Scientist: The starting design is a nanobody against a DUF317 domain-containing protein from Geodermatophilus, with both chains numbered sequentially.

Target: MTSWWRRYDEPRQVEVRHDDGRWIPGLASGWTFAEGGWRCHVTYTAAVGSTFLRAVDPDHVREIAPRSARCGAP

Nanobody: QVQLVESGGGLAKPGGSLRLSCVATGTIFDIYAMGWYRQAPGKDRELVAEIQSGGRTNYADSVKGRFTISRDDAKNAVYLQMSDLKSEDTAVYYCNILLIRRGSGYDDLYDYWGQGTRVTVSS

The two are predicted to dock like this:
């Protein structure tokens, strides 16, 4: 199975849904396409000393929108 | 724990060649990607080349056609063949390995970095 990486030129600010259901601010570095669809590469800190580097499903990441704007997945 | 050992850096003249090597040892589970990054003094670390577990490669525009990344799965090694070297290639080159543990809804990624090997291109 072939994987694709699509890296952003600069990290994007996002919220990531953590294991406990919270949406936590983090940084997205890009996307990969693999078996089962697209996954977003994110880093975020859920608590002091608990920083995660993960590839997450699109519904576990969202861009931080300033107002009424609705941003889709990339 | 994973340890990366880099070698092959040094001094080269413009137009010359160097081959960087990096060997990963320790608890090596599923490898997601391997790569080379570089950092010149006063600048941010930048991607030079990467190779994914499926064999696909990606190169910075500044090195395309001059550098070639390759890997040896039996040794958990990654190589960077650098040709037609230029003064702007002067930097500390870092090996990177990205491991993956597949999960439900997300995958955990684990990045490991070498200590770096200096490449200097000067007349």
């Amino acid at each position: 199975m072939t994987s694709w990486w699509r890296r952003y030129d600069e990290p994007r600010q996002v919220e990531v849904r953590h294991d406990d259901g919270r949406w936590i601010p983090g940084l997205a570095s890009g996307w990969t396409f693999a078996e089962g669809g697209w996954r977003c590469h994110v880093t975020y800190t859920a608590a002091v000393g608990s920083t995660f580097l993960r590839a997450v499903d699109p519904d576990h990441v969202r861009e931080i929108a300033p107002r009424s704007a609705r941003c889709g997945a990339p | 724990q994973v340890q990366l050992v880099e070698s092959g850096g040094g001094l080269a003249k413009p137009g010359g060649s160097l081959r960087l090597s990096c060997v990963a040892t320790g608890t090596i589970f599923d490898i997601y990607a391997m790569g080379w990054y570089r950092q010149a003094p006063g600048k941010d670390r930048e991607l030079v080349a990467e190779i994914q577990s499926g064999g696909r490669t990606n190169y910075a525009d500044s090195v395309k056609g001059r550098f070639t990344i390759s890997r040896d799965d039996a040794k958990n090694a990654v190589y960077l063949q650098m040709s037609d070297l230029k003064s702007e290639d002067t930097a500390v080159y870092y090996c990177n390995i990205l491991l993956i543990r597949r999960g439900s809804g997300y995958d955990d990624l684990y990045d490991y970095w070498g200590q770096g090997t200096r490449v200097t291109v000067s007349s």

How does it sit?

Colleague: These structures and binding effects are all computed, and none has been tested experimentally. The binder's CDR3 runs along a target strand, with Asp107 and Leu109 making backbone hydrogen bonds to its Ala55 and Leu53. Binder residues 32, 33, 52 and 98 surround target Trp5, while Glu50, Asp107 and Asp108 form salt bridges with target Arg7, Arg39 and Arg54, respectively.

Scientist: What about Y32I and A33S in CDR1? Both original residues contact target Trp5, and Tyr32 also hydrogen-bonds to target Thr32 and His41.

Colleague: Computed binding goes up, making this the running best. Ile32 keeps only Trp5, which Ser33 grazes. The binder's Arg56 and Asp108 lose their packing and salt bridge, respectively, but Gly103 and Ser104 gain backbone hydrogen bonds to target Arg39. CDR3 may be settling better.

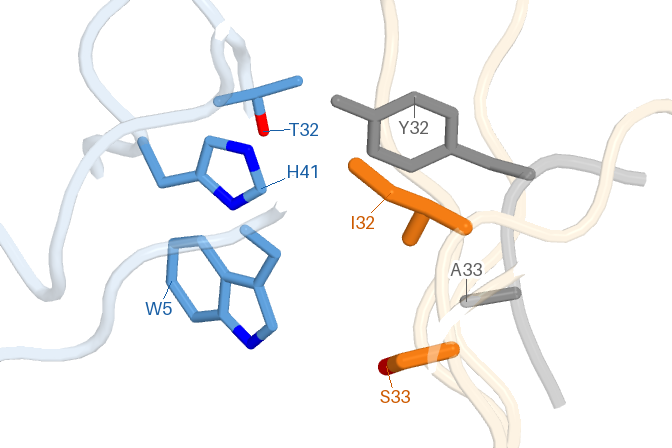
Y32I and A33S near target Trp5, Thr32 and His41, with old side chains gray, new ones orange and target residues blue. Here and below, any dashes link polar atoms that lie close in one sampled model; the text follows the consensus of the predictions, so the two can differ.

Scientist: And G54A, D107E and L109K? Gly54 has no steady contact, Asp107 pairs with target Arg39, and Leu109 nestles against target His41 and residues 53 to 55.

Colleague: That mutant badly underperforms in silico, with no reliable pose. A longer acid may misalign the salt bridge, and lysine puts charge where a hydrophobic side chain sat.

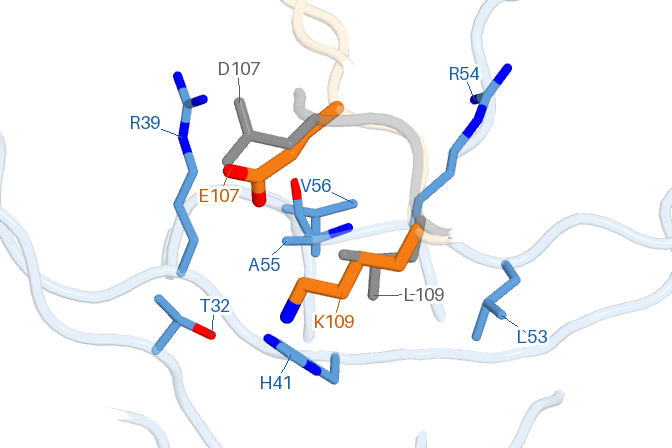
L109K and D107E on the earlier pose, near target Arg39, His41 and Leu53.

Scientist: G105E with D107L? Gly105 skims target Arg39 and Asp57, and Asp107 holds Arg39 and Ala55.

Colleague: The pair is predicted to be very harmful, leaving the placement uncertain. Leucine cannot form a salt bridge, and Glu105 might repel Asp57.

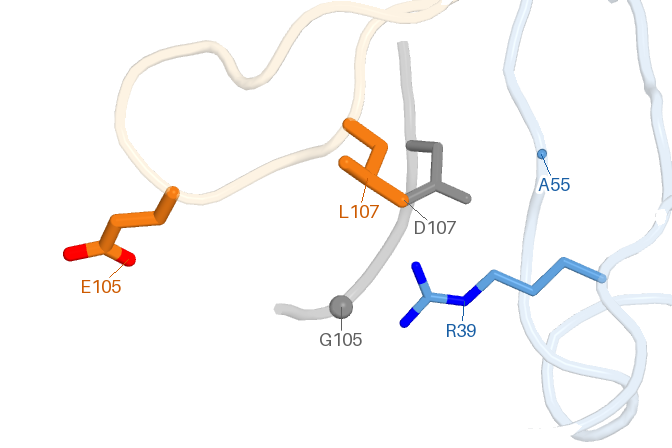
D107L and G105E on the earlier pose, beside target Arg39 and Ala55.

Scientist: R56K and G105S? Arg56 in CDR2 brushes target Trp4, and Gly105 lightly touches target Arg39 and Asp57.

Colleague: They are predicted to be beneficial and join the running best. Lys56 has no steady partner and Ser105 matches glycine's light touch, so contacts don't explain the gain.

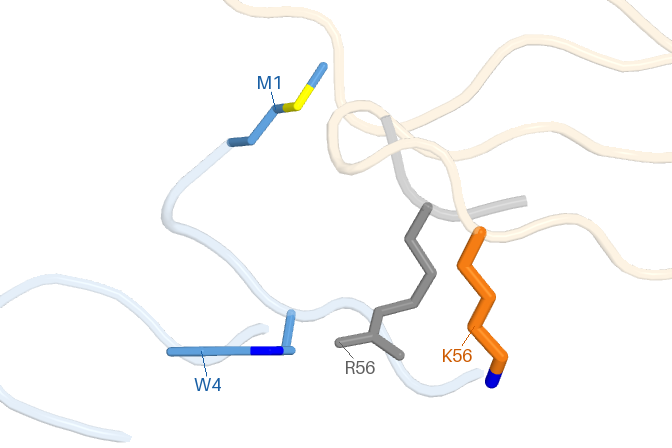
R56K near target Met1 and Trp4.

Scientist: What about L98F and L109H in CDR3? Leu98 grazes target Trp5 and His41, while Leu109 lies between His41 and the paired strand.

Colleague: Computed binding drops sharply, and no convincing pose emerges. Two new rings may crowd His41, or histidine may be too polar for leucine's place.

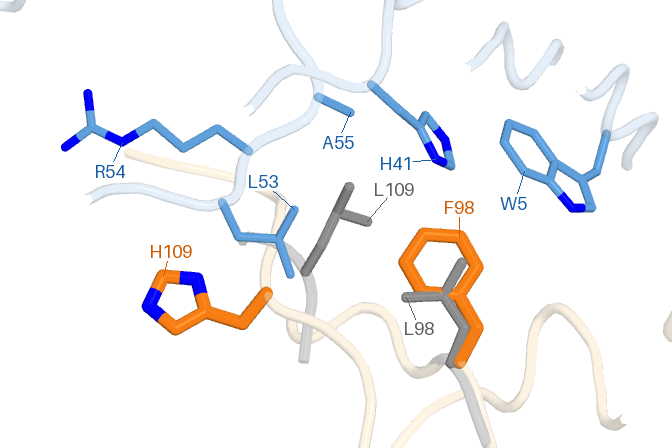
L109H and L98F on the earlier pose, around target Trp5, His41 and Leu53.

Scientist: G103D and D107N? Target Arg39 binds Gly103's backbone and Asp107's side chain.

Colleague: This is predicted to be strongly deleterious, without a trustworthy pose. Asparagine keeps aspartate's shape but lacks its charge, and an acid at 103 apparently cannot compensate.

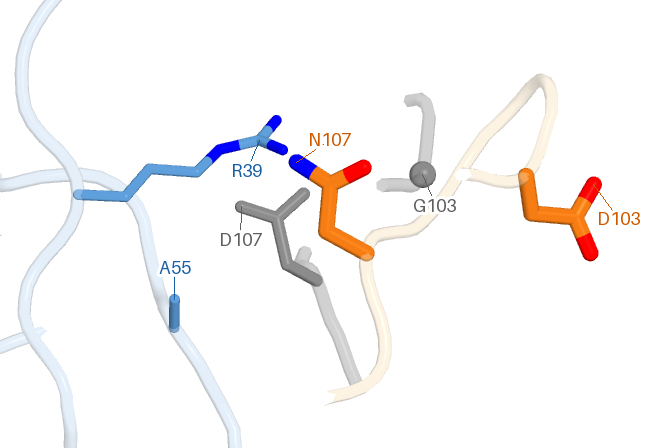
D107N and G103D on the earlier pose, beside target Arg39 and Ala55.

Scientist: N58D and D111N? Asn58 in CDR2 has no steady contact, and Asp111 in CDR3 just reaches target Leu53.

Colleague: The mutant outperforms in silico and becomes the running best. Asn111 rests more fully on Leu53, perhaps because a neutral group suits that hydrophobic neighbor. Asp58 has no steady partner, while binder Glu50 gains a hydrogen bond to target Trp5.

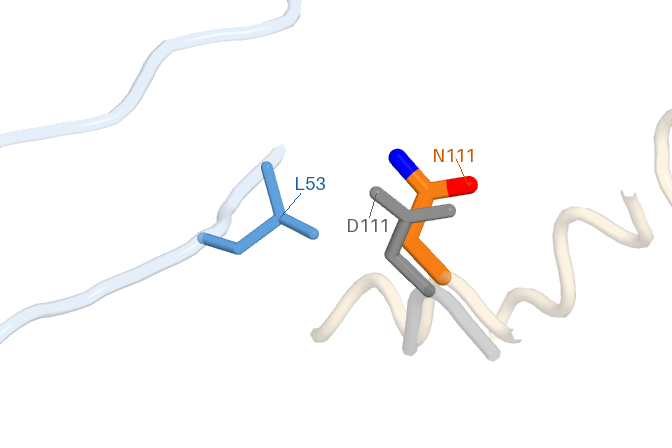
D111N beside target Leu53.

Scientist: D30E, S53G and I100V? Asp30 in CDR1 has no steady contact, Ser53 skims target Thr2 and Ser3, and Ile100 skims target Thr32.

Colleague: Together they are predicted to be helpful, so all three carry forward. The longer Glu30 just reaches target Met1 and Ser3, while Gly53 and Val100 make no lasting contact. Such faint contacts offer little explanation.

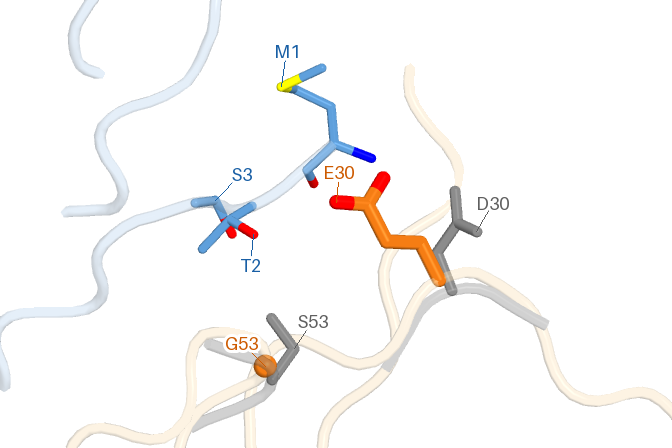
S53G and D30E near target Met1, Thr2 and Ser3.

Scientist: E30Q and G103F? Glu30 brushes the target's N-terminus, and Gly103's backbone bonds to target Arg39.

Colleague: Computed binding goes down steeply. Yet Gln30 hydrogen-bonds to target Ser3, and Phe103 keeps the backbone bond. Contacts don't account for it, though the lost charge or glycine's flexibility could matter.

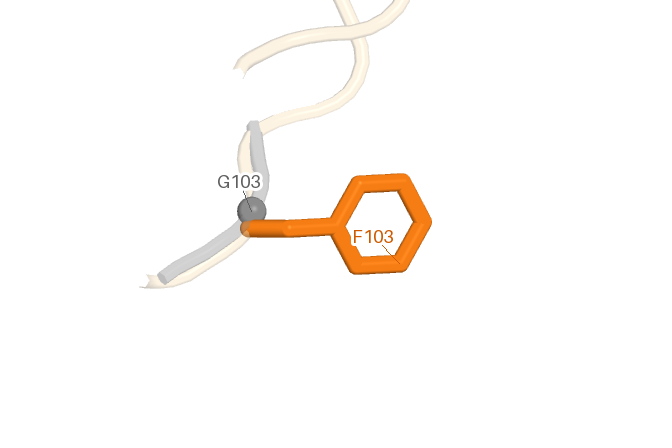
The G103F change, with no target residue close enough to draw.

Scientist: Y106S and D107F? Tyr106 packs against and hydrogen-bonds to target Arg54, next to Asp107's salt bridge.

Colleague: They are predicted to be highly deleterious, and the pose becomes unreliable. The likely cost is losing side-chain partners for two target arginines at once.

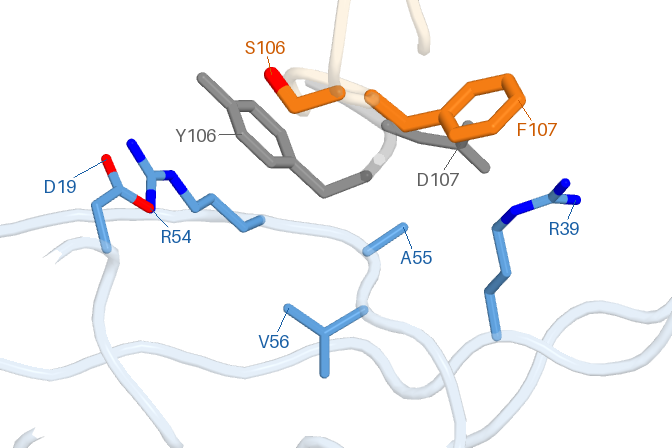
D107F and Y106S near target Arg39, Arg54 and Val56.

Scientist: I32V, D107S and N111R? On the target, Ile32 contacts Trp5 and His41, Asp107 holds Arg39 and Ala55, and Asn111 grazes Leu53.

Colleague: In silico, this underperforms by a wide margin. Val32 loses His41, and Arg111 still grazes Leu53. Ser107 keeps the backbone pairing and hydrogen-bonds to Arg39, which may be a poor substitute for a salt bridge.

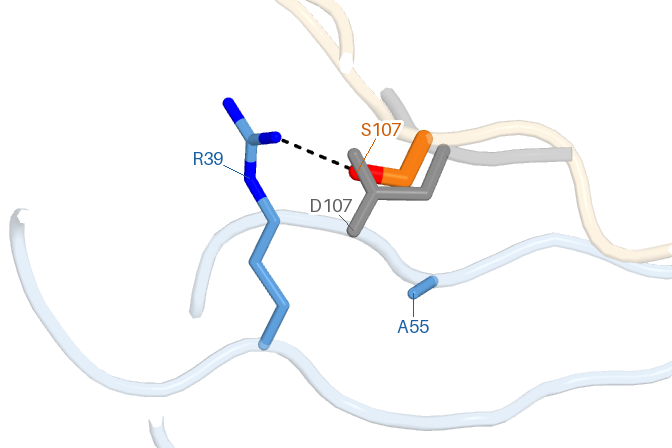
D107S beside target Arg39 and Ala55.

Scientist: E50N and Y106L? Glu50 in CDR2 bonds to target Trp5 and Arg7, and Tyr106 leans on target Arg54.

Colleague: The prediction is that they are very harmful, with no dependable pose. Arg7 would lose a countercharge, and Arg54 an aromatic, hydrogen-bonding neighbor. Either could be responsible.

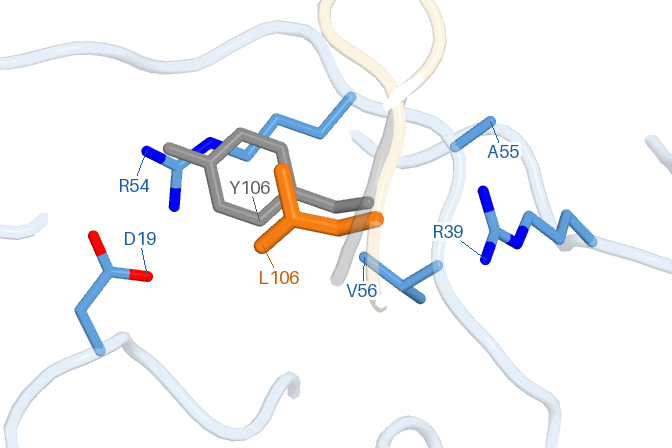
Y106L near target Arg39, Arg54 and Val56.

Scientist: Q52R and S105D? Gln52 rests on target Trp5 and bonds to its backbone, while Ser105 skims target Arg39 and Asp57.

Colleague: Computed binding falls a long way, although both new residues keep those contacts. Repulsion is a possibility, with Arg52 facing an arginine-rich surface and Asp105 near Asp57.

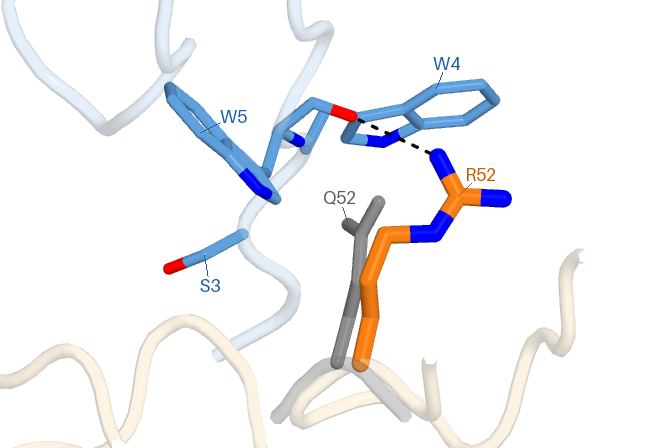
Q52R beside target Ser3, Trp4 and Trp5.

Scientist: G53N, L98Y and D107F? Gly53 has no steady contact, Leu98 sits on target Trp5, and Asp107 pairs with target Arg39.

Colleague: This mutant heavily underperforms in silico and has no credible pose. Losing the salt bridge is a plausible cause, though the three changes aren't separated.

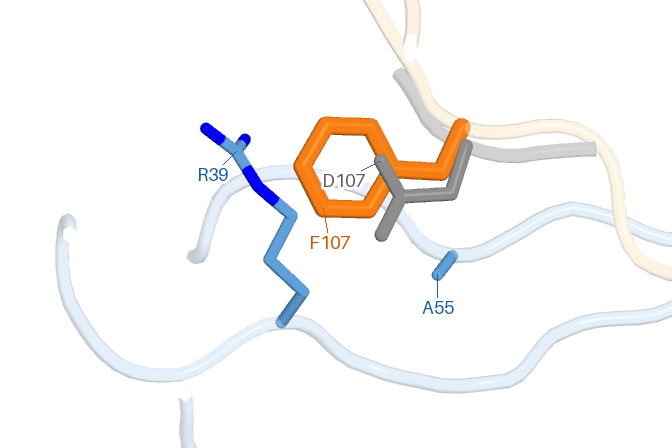
D107F beside target Arg39 and Ala55.

Scientist: And L98Y with E50D? Leu98 contacts target Trp5, and Glu50 bonds to both Trp5 and target Arg7.

Colleague: That is predicted to be beneficial, giving a new running best. Asp50 gives up Trp5 but keeps the salt bridge. Tyr98 packs against Trp5 and target His41, hydrogen-bonding to the latter, and binder Ile32 gains target Thr32. Tyrosine seems to suit this partly polar patch, so the previous mutant's loss probably came from its other changes.

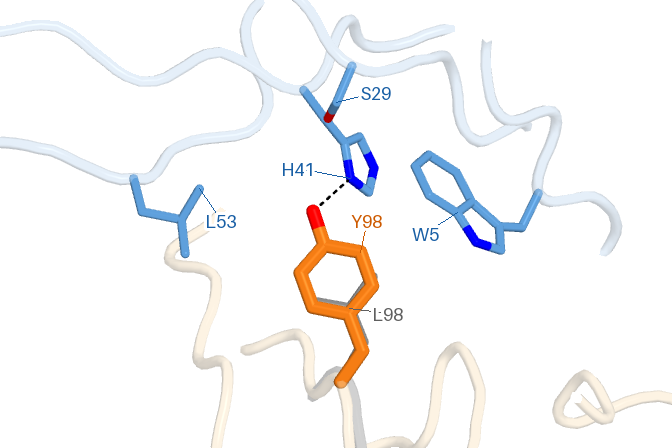
L98Y among target Trp5, Ser29, His41 and Leu53.

Scientist: E30N, Q52L and L109F? Glu30 now touches target Met1 and hydrogen-bonds to Thr2, Gln52 bonds to target Trp5's backbone, and Leu109 lies against target His41 and the paired strand.

Colleague: Computed binding plunges, and the pose is uncertain. Asn30 may be too short, Leu52 has no side-chain hydrogen bond to offer, and Phe109 may be too bulky.

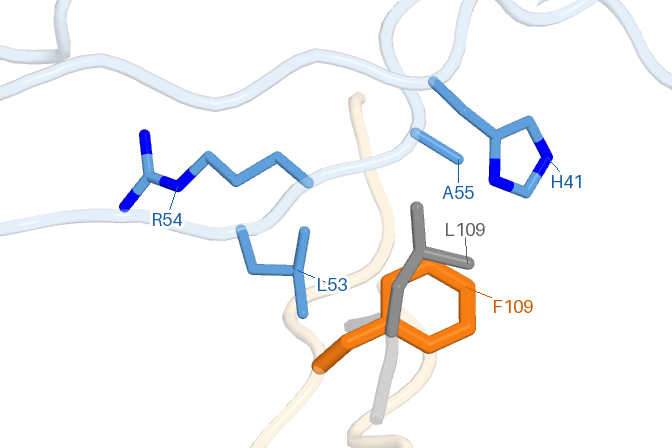
L109F beside target His41, Leu53, Arg54 and Ala55.

Scientist: D58E and R102V? Asp58 now forms a salt bridge with target Arg7, and Arg102 in CDR3 brushes target Thr2, Ala34 and Glu35.

Colleague: They are predicted to be very deleterious. Neither new residue keeps a steady contact. The longer acid may miss Arg7, and valine gives up any attraction to Glu35.

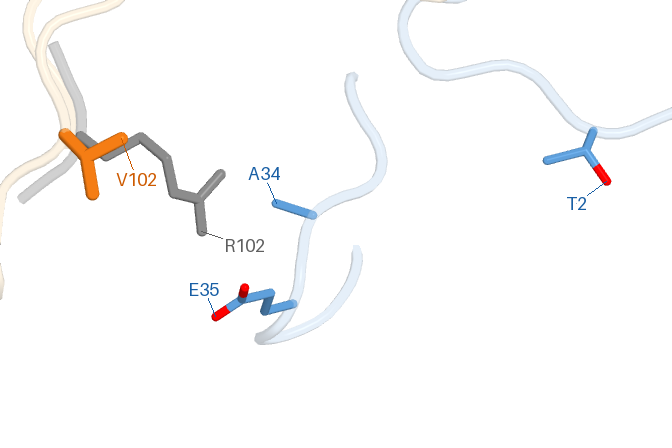
R102V near target Thr2, Ala34 and Glu35.

Scientist: Which design is best overall?

Colleague: The E50D and L98Y mutant, which also carries Y32I, A33S, R56K, G105S, N58D, D111N, D30E, S53G and I100V. It far outperforms the start in silico, with a confidently predicted interface.

Final sequence: QVQLVESGGGLAKPGGSLRLSCVATGTIFEIISMGWYRQAPGKDRELVADIQGGGKTDYADSVKGRFTISRDDAKNAVYLQMSDLKSEDTAVYYCNIYLVRRGSSYDDLYNYWGQGTRVTVSS

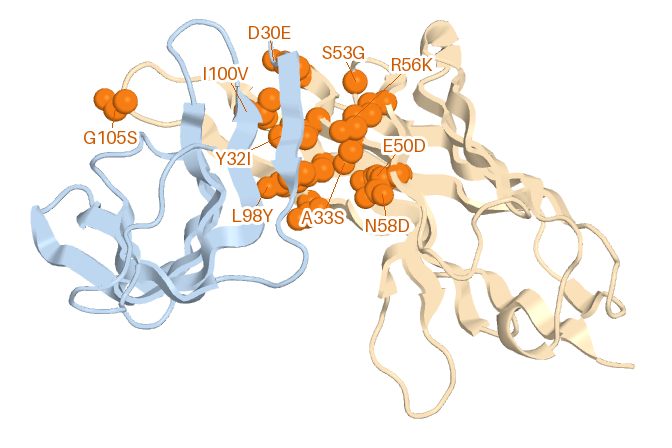
The final complex, with the target pale blue, the binder pale orange and changed side chains as orange spheres.

Scientist: So what does this target want?

Colleague: The predictions favor a CDR3 paired with the target's strand through Asp107, which also answers target Arg39, and the hydrophobic Leu109. They favor binder Tyr106 against target Arg54, and short acids at 50 and 58 for target Arg7. Around target Trp5, they favor hydrophobic Ile32 with hydrogen-bonding Gln52 and Tyr98, while Glu30 reaches the target's N-terminus.

They argue against replacing Asp107, Leu109, Tyr106 or Gly103, neutralizing position 50, or adding charge at 52 or 105. Every mutant combines changes, however, so each single-position preference is an inference.